The starting design is a nanobody, a single antibody domain of 118 residues, modelled against a HAD-IB family hydrolase from Alphaproteobacteria. Residues in both proteins are numbered sequentially along the chains shown here.

The target: MTSAHLSSVPATAPDLVVFDLDQTITTNDTYVYFLLSVLRKRPWRLVYCIPLPFAVAMHKMGLRNNTWLKRVFLRAICGGCEREFVEQLGDDVAGRVISKKLRPGAIPVLERHKNRGDRIAIATASIDIYALAIAERLGIDKVDVLCTQAQWNGSKLTGDLASQNLYGSNKTRAVQNWAESAGRSDIDVAYSDHHSDFSLLESARHGVAVNPNDRLMKLASEADLEVVDWNVIG

The starting nanobody: EVQLVESGGGLVQPGGSLRLSCTASGMISSIHFMGWYRQAPGNQRELAATIFDSGRTLYADSVKGRFTISRDKNTVYLQMNSLKPEDTAVYYCHLGISRGVDTGEFYWGQGTQVTVSS

Here is the predicted structure of the unmutated complex.
């Protein structure tokens, strides 16, 4: 009895590949970009921003974590906003990100993985409102977008999160769950720019630090991770 | 060396059409993508359309449904229909080639002016 069907296809199973979004695929922080866009459309919400410097100070003093700070900003700027306004603005932001805010080197790498038939996910702390719209334009299916979810009460944003903030270990766990849904215990490649994703990069068979921040550069050097520069412009 | 020769720009009335072309010549190893960026006066250069070696395309929202990018070997075309005054810009051909490693070589054309005016 031969095992011909076992030797032909499973040995070439597609890679599982994960990209961070902000400052990995994009040149900017899309959460900040979205919040500024809300303020441009509704400048009266700047009144709610008056306490935000205090919130930033509390975070920098170590009294409050990154997730708390994200919720404070989201509530101040977007709390109570109507679904139609928020979704249209998220779509508009996604269009501007695609036209103006992509790292030149990110798109060829993404395309190369698609050509190989790899399964590609985006894993991001960014909010579903605009993250899904960006991913759609990049040709990534919604089921492969792992993002932080905003909370709604009826047709209005509450300003809180409906999911855990996909930051640090929460992002790594979400990616692991995604890999398990594809029948895998690990992922093949991960791309990120920020030290909060170091555990994700280490969990992949091949972790890649993309234009890393100073802290990730140090960690990548110590862990012998590949470092790339996707801002190459000829 | 690699050269990009653009053509097809010009003046057209709103609602009109133009077809841009760009031919890459020289030491071309493996074209990964060809595309078009545009720059209006006072603005930063922005993506209009890109076509990859796979045949997949990427369009800016502002041109989707009106512009069609296509490629024949070393020549990329941009069919621009239903032109609006907002489409007035210098259009630059953009070429990416691969040398077999994760190092991109990117080239820009000199640009061709498109003016949409009544």
């Amino acid at each position: 009895m031969t095992s011909a069907h076992l030797s032909s296809v499973p040995a070439t199973a597609p890679d599982l590949v994960v990209f961070d979004l902000d400052q990995t695929i994009t040149t900017n922080d899309t959460y900040v970009y979205f919040l500024l866009s809300v303020l441009r459309k509704r400048p009266w919400r700047l009144v709610y921003c008056i306490p935000l410097p205090f919130a930033v100070a509390m975070h920098k003093m170590g009294l409050r974590n990154n997730t708390w700070l994200k919720r404070v900003f989201l509530r101040a700027i977007c709390g109570g906003c109507e679904r139609e306004f928020v979704e249209q603005l998220g779509d508009d932001v996604a269009g501007r990100v695609i036209s103006k805010k992509l790292r030149p080197g990110a798109i060829p790498v993404l395309e190369r993985h698609k050509n190989r038939g790899d399964r590609i996910a985006i894993a991001t702390a960014s909010i579903d409102i605009y993250a899904l719209a960006i991913a759609e334009r990049l040709g990534i299916d919604k089921v492969d977008v792992l993002c932080t979810q905003a909370q709604w009460n009826g047709s209005k944003l509450t300003g809180d999160l409906a999911s855990q903030n996909l930051y640090g270990s929460n992002k790594t766990r979400a990616v692991q769950n995604w890999a398990e849904s594809a029948g895998r215990s690990d992922i093949d490649v991960a791309y990120s720019d920020h030290h909060s994703d170091f555990s994700l990069l280490e969990s992949a068979r091949h972790g890649v630090a993309v234009n890393p921040n100073d802290r990730l550069m140090k960690l990548a050097s110590e862990a012998d991770l590949e470092v790339v520069d996707w801002n190459v412009i000829g | 060396e690699v050269q990009l020769v653009e053509s097809g720009g010009g003046l057209v009335q709103p609602g009109g059409s133009l077809r841009l072309s760009c031919t890459a010549s020289g030491m071309i190893s493996s074209i990964h993508f060809m595309g078009w960026y545009r720059q209006a006066p006072g603005n930063q250069r922005e993506l209009a359309a890109t076509i990859f070696d796979s045949g997949r395309t990427l369009y800016a929202d502002s041109v989707k449904g009106r512009f069609t990018i296509s490629r024949d070997k070393n020549t990329v075309y941009l069919q621009m229909n239903s032109l609006k005054p907002e489409d007035t810009a210098v259009y630059y051909c953009h070429l990416g080639i691969s040398r077999g490693v994760d190092t991109g070589e990117f080239y820009w054309g000199q640009g061709t002016q498109v003016t949409v005016s009544s």

The nanobody sits mainly on a helical stretch of the target running from Ile98 to Asn115. In its first loop, CDR1, His32 and Phe33 rest on the target's Pro108. In CDR2, Phe52 lies against the target's Ile107 and Glu111, while Asp53 and Arg56 reach Asn115. In CDR3, Asp102 pairs with the target's Arg112 and Phe106 lies against Val232 and Ile233. The binder's framework helps too: Glu46 and Leu47 meet the target's Lys100 and Ser99, and Asp61 forms a salt bridge with Arg137.

Both the structures and the outcomes below are computed, the outcomes by comparing how a structure prediction model rates each interface, and nothing here has been measured. Each round tries two replacements on the current lead, so a result usually belongs to the pair.

The first round works in CDR2, with aspartate 53 to tyrosine and arginine 56 to lysine. Asp53 hydrogen-bonds to the target's Asn115. Arg56 does more: it forms a salt bridge with the target's Glu111, lies along Glu111 and Lys114, and hydrogen-bonds to Asn115. Together the replacements are predicted to weaken binding severely, and the starting design remains the current lead. The model finds no placement it trusts for either new side chain, so there are no new contacts to read. Lysine keeps the positive charge but offers fewer hydrogen-bonding groups than arginine, which may be part of the problem.

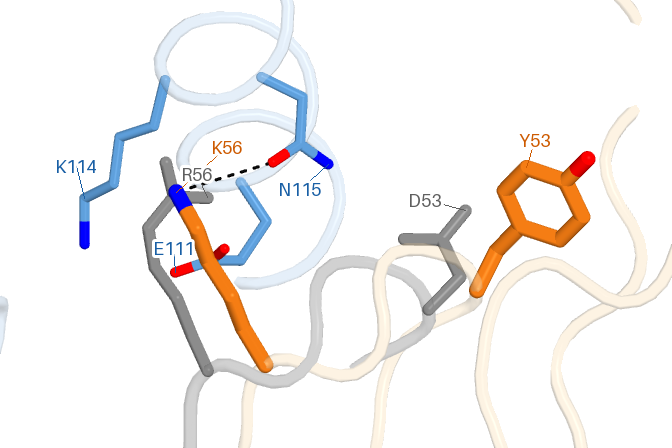
Arginine 56 to lysine and aspartate 53 to tyrosine in the binder, with the old side chains in gray, the new ones in orange, and the target's Glu111, Lys114 and Asn115 in blue. Dashes in these pictures mark polar contacts in a single prediction; only those that persist from model to model count as bonds in the text.

The next round returns to the same two binder positions with different chemistry: aspartate 53 to lysine and arginine 56 to glutamine. The contacts at stake are the same, Asn115 for Asp53, and Glu111, Lys114 and Asn115 for Arg56. This pair, too, is predicted to be highly damaging, and the lead does not change. Again the modelled position of the new side chains is too uncertain to interpret. Glutamine is uncharged, so it cannot replace the salt bridge to the target's Glu111, a likely contributor to the loss.

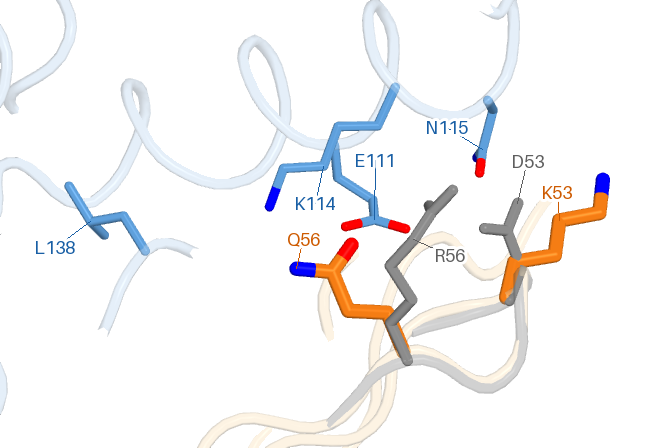
Arginine 56 to glutamine and aspartate 53 to lysine in the binder, laid onto the earlier design's pose, with the target's Glu111, Lys114, Asn115 and Leu138.

Attention then moves to CDR1 and CDR3, with histidine 32 to glutamate and valine 101 to arginine. His32 lies against the target's Pro108, and its side chain hydrogen-bonds to that residue's backbone. Val101 has no steady contact with the target. The pair is predicted to strengthen binding by a large margin, and both replacements carry forward into the new current lead. Glu32 now forms a salt bridge with the target's Arg112, while Arg101 only just reaches that same residue. The attraction between Glu32 and Arg112 probably helps, though the round cannot separate the two changes.

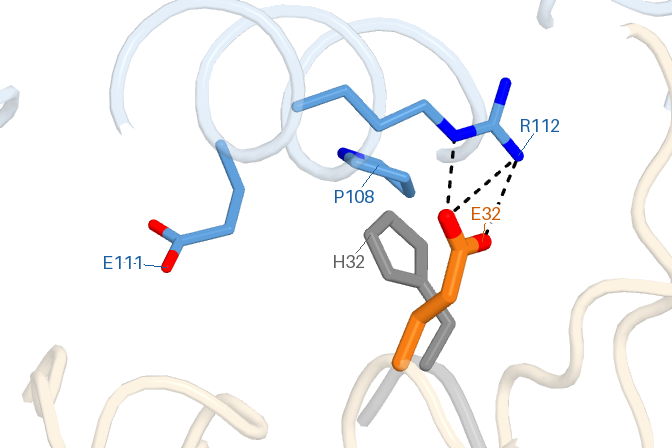
Histidine 32 to glutamate in the binder, with the target's Pro108, Glu111 and Arg112.

Back in CDR2, the following round combines serine 54 to tyrosine with arginine 56 to histidine. In the current lead, Ser54 hydrogen-bonds to the target's Glu111, and Arg56 keeps its salt bridge to Glu111, its packing against Lys114 and its hydrogen bond to Asn115. The result is a large predicted loss of binding, so the lead stands. No reliable pose emerges for either new residue. Histidine is often neutral near physiological pH, which would make it a poorer partner for Glu111 than arginine; the much larger Tyr54 could also be at fault.

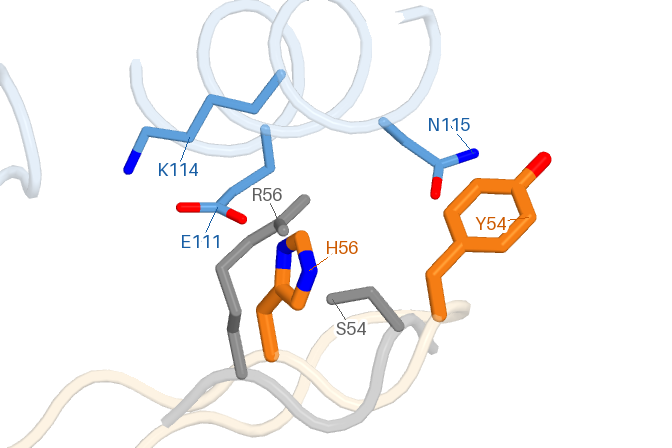
Arginine 56 to histidine and serine 54 to tyrosine in the binder, with the target's Glu111, Lys114 and Asn115.

Two conservative changes in CDR3 come next: aspartate 102 to glutamate and phenylalanine 106 to tyrosine. Since the lead changed, Asp102 no longer holds a steady contact, while Phe106 lies against the target's Pro104, Pro108 and Ile233. The pair is predicted to be tolerated, with binding about the same, and the lead is kept as it was. Glu102 comes near the target's Glu226, another negative charge, and Tyr106 shifts to Val232. Each new side chain resembles the one it replaces, which may be why so little changes overall.

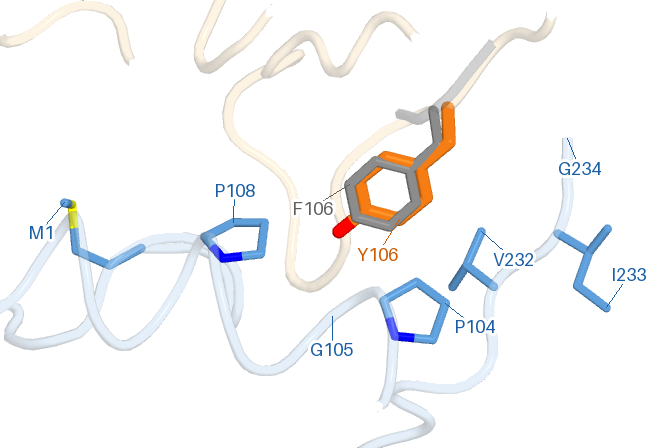
Phenylalanine 106 to tyrosine in the binder, with the target's Met1, Pro104, Gly105, Pro108, Val232, Ile233 and Gly234.

Position 102 is then changed more boldly, with aspartate 102 to phenylalanine alongside glutamate 105 to arginine. Asp102 still has no steady partner, and Glu105 comes only within reach of the target's Gly234. This combination is predicted to be advantageous, and both replacements join the current lead. Phe102 settles against the target's Tyr191, Val208 and Glu226, and its backbone hydrogen-bonds to Trp230. Arg105 lies against Gly234, and the backbone of the binder's Arg101 gains a hydrogen bond to Arg112. A likely reason is that a nonpolar ring suits the nonpolar surface around Val208 better than a charged aspartate does.

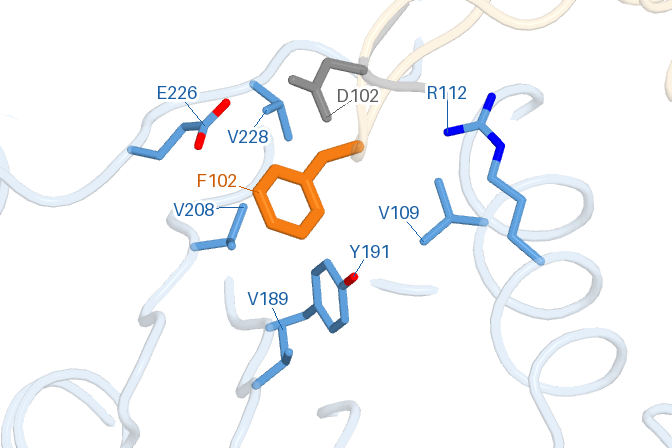
Aspartate 102 to phenylalanine, with the old binder laid onto the new pose, and the target's Val109, Arg112, Val189, Tyr191, Val208, Glu226 and Val228.

In CDR2 once more, phenylalanine 52 to arginine is paired with arginine 56 to lysine. Phe52 covers the target's Ile107 and Glu111; Arg56 makes its usual contacts with Glu111, Lys114 and Asn115. The model predicts much weaker binding, and the lead is unchanged. Neither new side chain can be placed with confidence. Replacing a nonpolar ring beside Ile107 with a charged group could well be costly, but lysine 56 was also part of an earlier damaging pair.

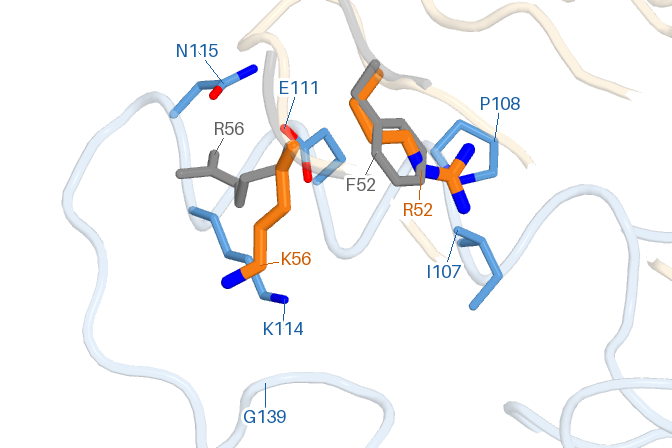
Phenylalanine 52 to arginine and arginine 56 to lysine in the binder, laid onto the earlier design's pose, with the target's Ile107, Pro108, Glu111, Lys114, Asn115 and Gly139.

The next round changes both CDR3 phenylalanines, with phenylalanine 102 to proline and phenylalanine 106 to isoleucine. Phe102 holds the contacts it has just gained with Tyr191, Val208, Glu226 and Trp230. Phe106 lies against the target's Pro104, Gly105, Pro108 and Ile233, with a backbone-to-backbone hydrogen bond to Gly234. Together the changes are predicted to weaken binding, clearly but not drastically, so neither is kept. Pro102 now touches Val228 and bonds through its backbone to Arg112, while Ile106 keeps only Ile233. The smaller side chains probably cover less of the target's surface.

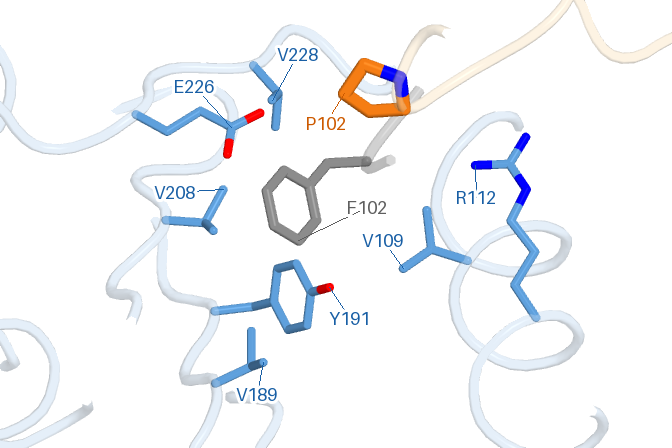
Phenylalanine 102 to proline in the binder, with the target's Val109, Arg112, Val189, Tyr191, Val208, Glu226 and Val228.

Glutamine enters CDR3 twice in the round that follows: serine 98 to glutamine and phenylalanine 106 to glutamine. Ser98 makes only marginal contact with the target's Arg112, whereas Phe106 has the broad contacts just described. The model favors the pair, with a plain predicted gain in binding, and both glutamines enter the current lead. Gln98 lies against Arg112. Gln106 gives up Gly105, Pro108 and the bond to Gly234, but stays on Pro104 and Ile233, and its side chain hydrogen-bonds to the backbone of Pro104. That new polar contact may repay the lost packing, though Gln98 could matter as much.

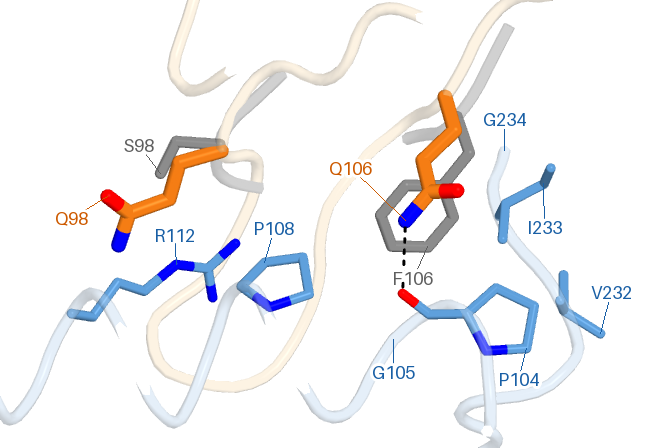
Phenylalanine 106 to glutamine and serine 98 to glutamine in the binder, with the target's Pro104, Gly105, Pro108, Arg112, Val232, Ile233 and Gly234.

Serine 54 to glycine and phenylalanine 102 to leucine make up the next pair. Ser54 hydrogen-bonds to the target's Glu111, and Phe102 sits among Tyr191, Val208 and Glu226 with its backbone bonded to Trp230. Predicted binding is essentially unchanged, and the lead stays put. Gly54 loses the bond to Glu111. Leu102 keeps all of Phe102's contacts and adds Val109 and Val228, while the binder's Arg101 gains a salt bridge with Glu226. Leucine is nonpolar like phenylalanine, which may explain why it fits here.

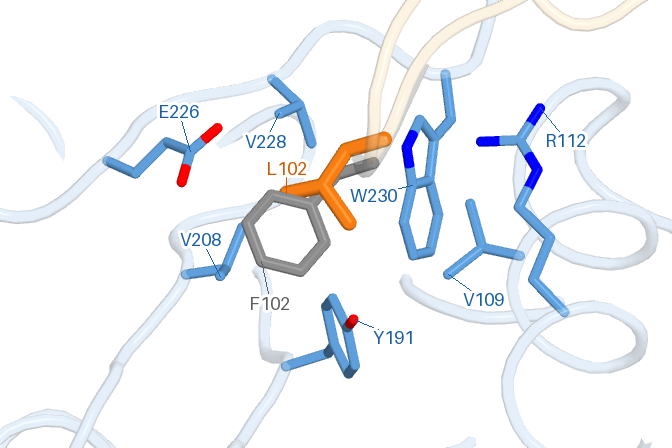
Phenylalanine 102 to leucine in the binder, with the target's Val109, Arg112, Tyr191, Val208, Glu226, Val228 and Trp230.

Another round joins arginine 56 to isoleucine with threonine 103 to proline. Arg56 still binds Glu111 and Asn115 and packs against Lys114. Thr103 hydrogen-bonds through its backbone to the target's Arg112 and lies against Val228. A severe predicted loss follows, and the lead is retained. The model gives no dependable position for either replacement. Isoleucine has neither charge nor hydrogen-bonding groups in its side chain, so it cannot stand in for Arg56, though the proline may add to the damage.

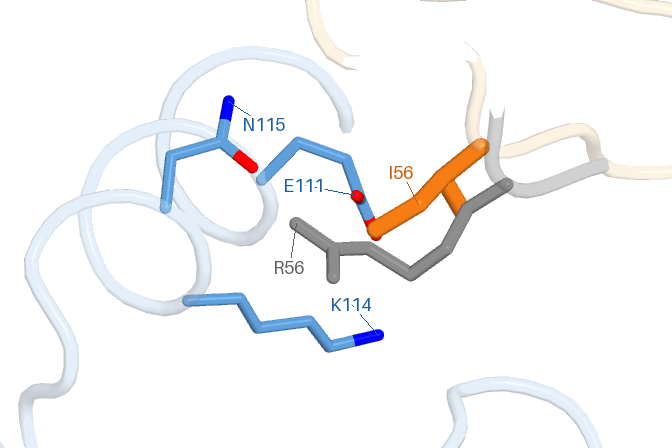
Arginine 56 to isoleucine in the binder, with the target's Glu111, Lys114 and Asn115.

Leucine 102 then reappears in different company: tyrosine 59 to alanine with phenylalanine 102 to leucine. Tyr59 is at the edge of the interface, only just near the target's Ile98, and Phe102 is as before. The pair is predicted to be tolerated, leaving binding about level and the lead unchanged. Ala59 stays at the same marginal distance from Ile98, and Leu102 repeats its broad contacts from Val109 to Val228. With so little contact to lose, trimming Tyr59 plausibly costs little.

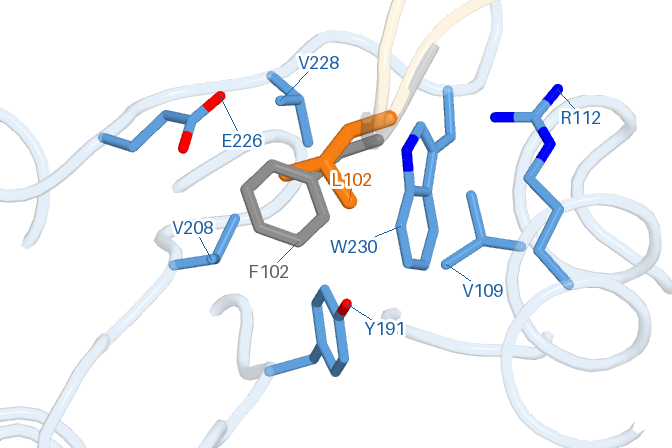
Phenylalanine 102 to leucine in the binder, with the target's Val109, Arg112, Tyr191, Val208, Glu226, Val228 and Trp230.

The next pair spans two loops, with phenylalanine 33 to methionine in CDR1 and arginine 56 to leucine in CDR2. Phe33 lies against the target's Pro108, and Arg56 holds Glu111, Lys114 and Asn115. Binding is predicted to fall sharply, and the lead survives. Met33 still lies against Pro108, but Leu56 is left with only a marginal approach to Glu111. The likelier cause is therefore the uncharged leucine, which cannot form the salt bridge.

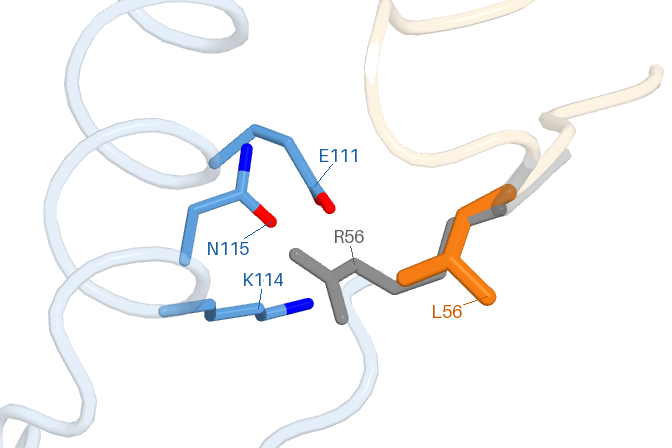
Arginine 56 to leucine in the binder, with the target's Glu111, Lys114 and Asn115.

Serine 54 to threonine and glutamine 106 to tyrosine follow. Ser54 hydrogen-bonds to the target's Glu111; Gln106 hydrogen-bonds to the backbone of Pro104 and lies against Pro104 and Ile233. The pair is predicted to weaken binding to a moderate degree, so the lead is not replaced. Thr54 keeps the bond to Glu111 and also touches Asn115. Tyr106 moves to Gly105 and bonds backbone to backbone with Gly234, giving up Pro104 and Ile233. Losing the side-chain bond to Pro104 is a plausible reason.

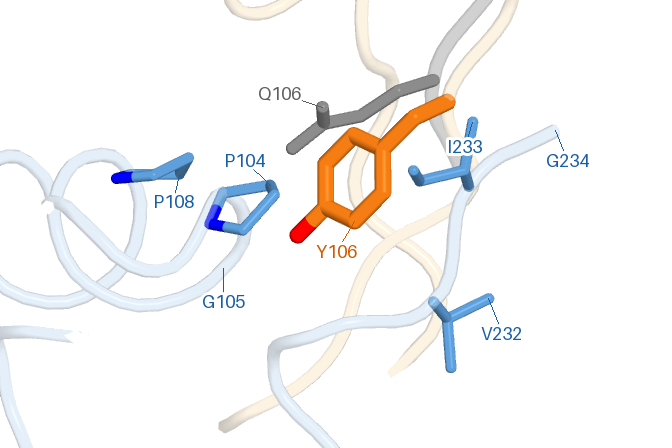
Glutamine 106 to tyrosine in the binder, with the target's Pro104, Gly105, Pro108, Val232, Ile233 and Gly234.

One more round in CDR2 pairs serine 54 to aspartate with leucine 58 to isoleucine. Ser54 has its bond to the target's Glu111, and Leu58 lies against Ile98. The pair is predicted to be severely damaging, and the lead holds. Asp54 now sits close to Glu111, Ile58 only skirts Ile98, and the binder's Arg56 loses its hydrogen bond to Asn115. Repulsion between the two negative charges is a reasonable suspect, though the weaker contact at position 58 may contribute.

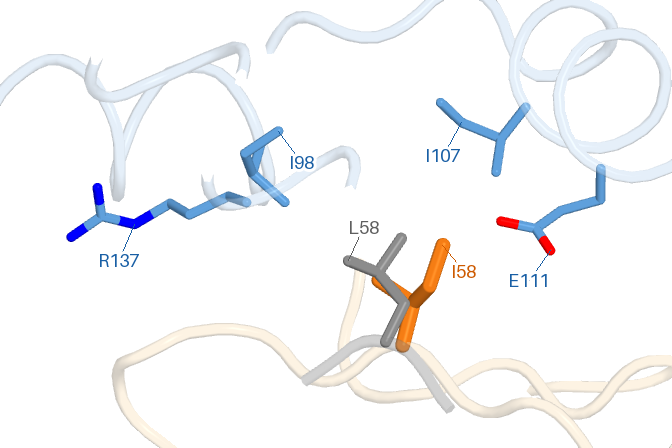
Leucine 58 to isoleucine in the binder, with the target's Ile98, Ile107, Glu111 and Arg137.

That was the last round, and the best design overall is the one that first paired Gln98 with Gln106. It carries six replacements: histidine 32 to glutamate, serine 98 to glutamine, valine 101 to arginine, aspartate 102 to phenylalanine, glutamate 105 to arginine and phenylalanine 106 to glutamine. Its predicted binding is far stronger than that of the starting design.

The best design: EVQLVESGGGLVQPGGSLRLSCTASGMISSIEFMGWYRQAPGNQRELAATIFDSGRTLYADSVKGRFTISRDKNTVYLQMNSLKPEDTAVYYCHLGIQRGRFTGRQYWGQGTQVTVSS

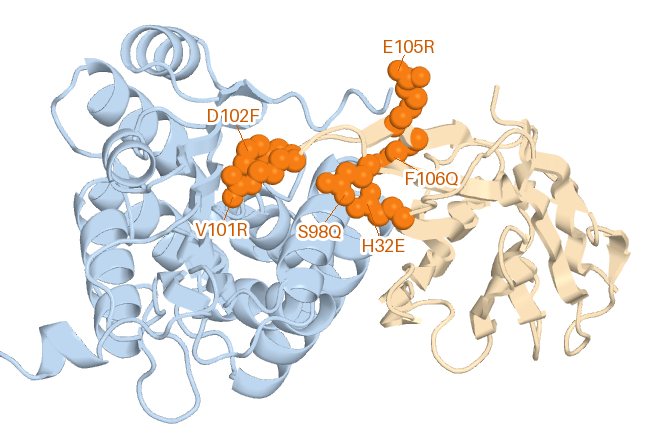
The whole final complex, with the target in pale blue, the binder in pale orange, and the side chains that differ from the start as orange spheres.

What, then, does this target want from a binder? The predictions most consistently favor arginine at position 56, facing the target's Glu111, Lys114 and Asn115. Lysine, glutamine, histidine, isoleucine and leucine all appeared there in severely damaging pairs, and although a partner changed every time, the pattern is hard to ignore. Beside it, position 54 seems to suit something small: serine bonds to Glu111 and glycine was tolerated, while an added acid is best avoided. Nonpolar Phe52 and Leu58 cover Ile107 and Ile98, and the pairs that altered them fared badly.

Around the target's Arg112, the predictions favor an acid at position 32 and glutamine at 98, though each arrived with a partner. Position 102 wants a nonpolar side chain broad enough to cover Tyr191 and Val208; phenylalanine and leucine both serve, whereas proline came with a loss. At position 106, glutamine can bond to the backbone of Pro104, and the pair that replaced it with tyrosine lost ground. Above all, the predictions advise against giving up the charge pairing at Glu111 or placing another negative charge beside it.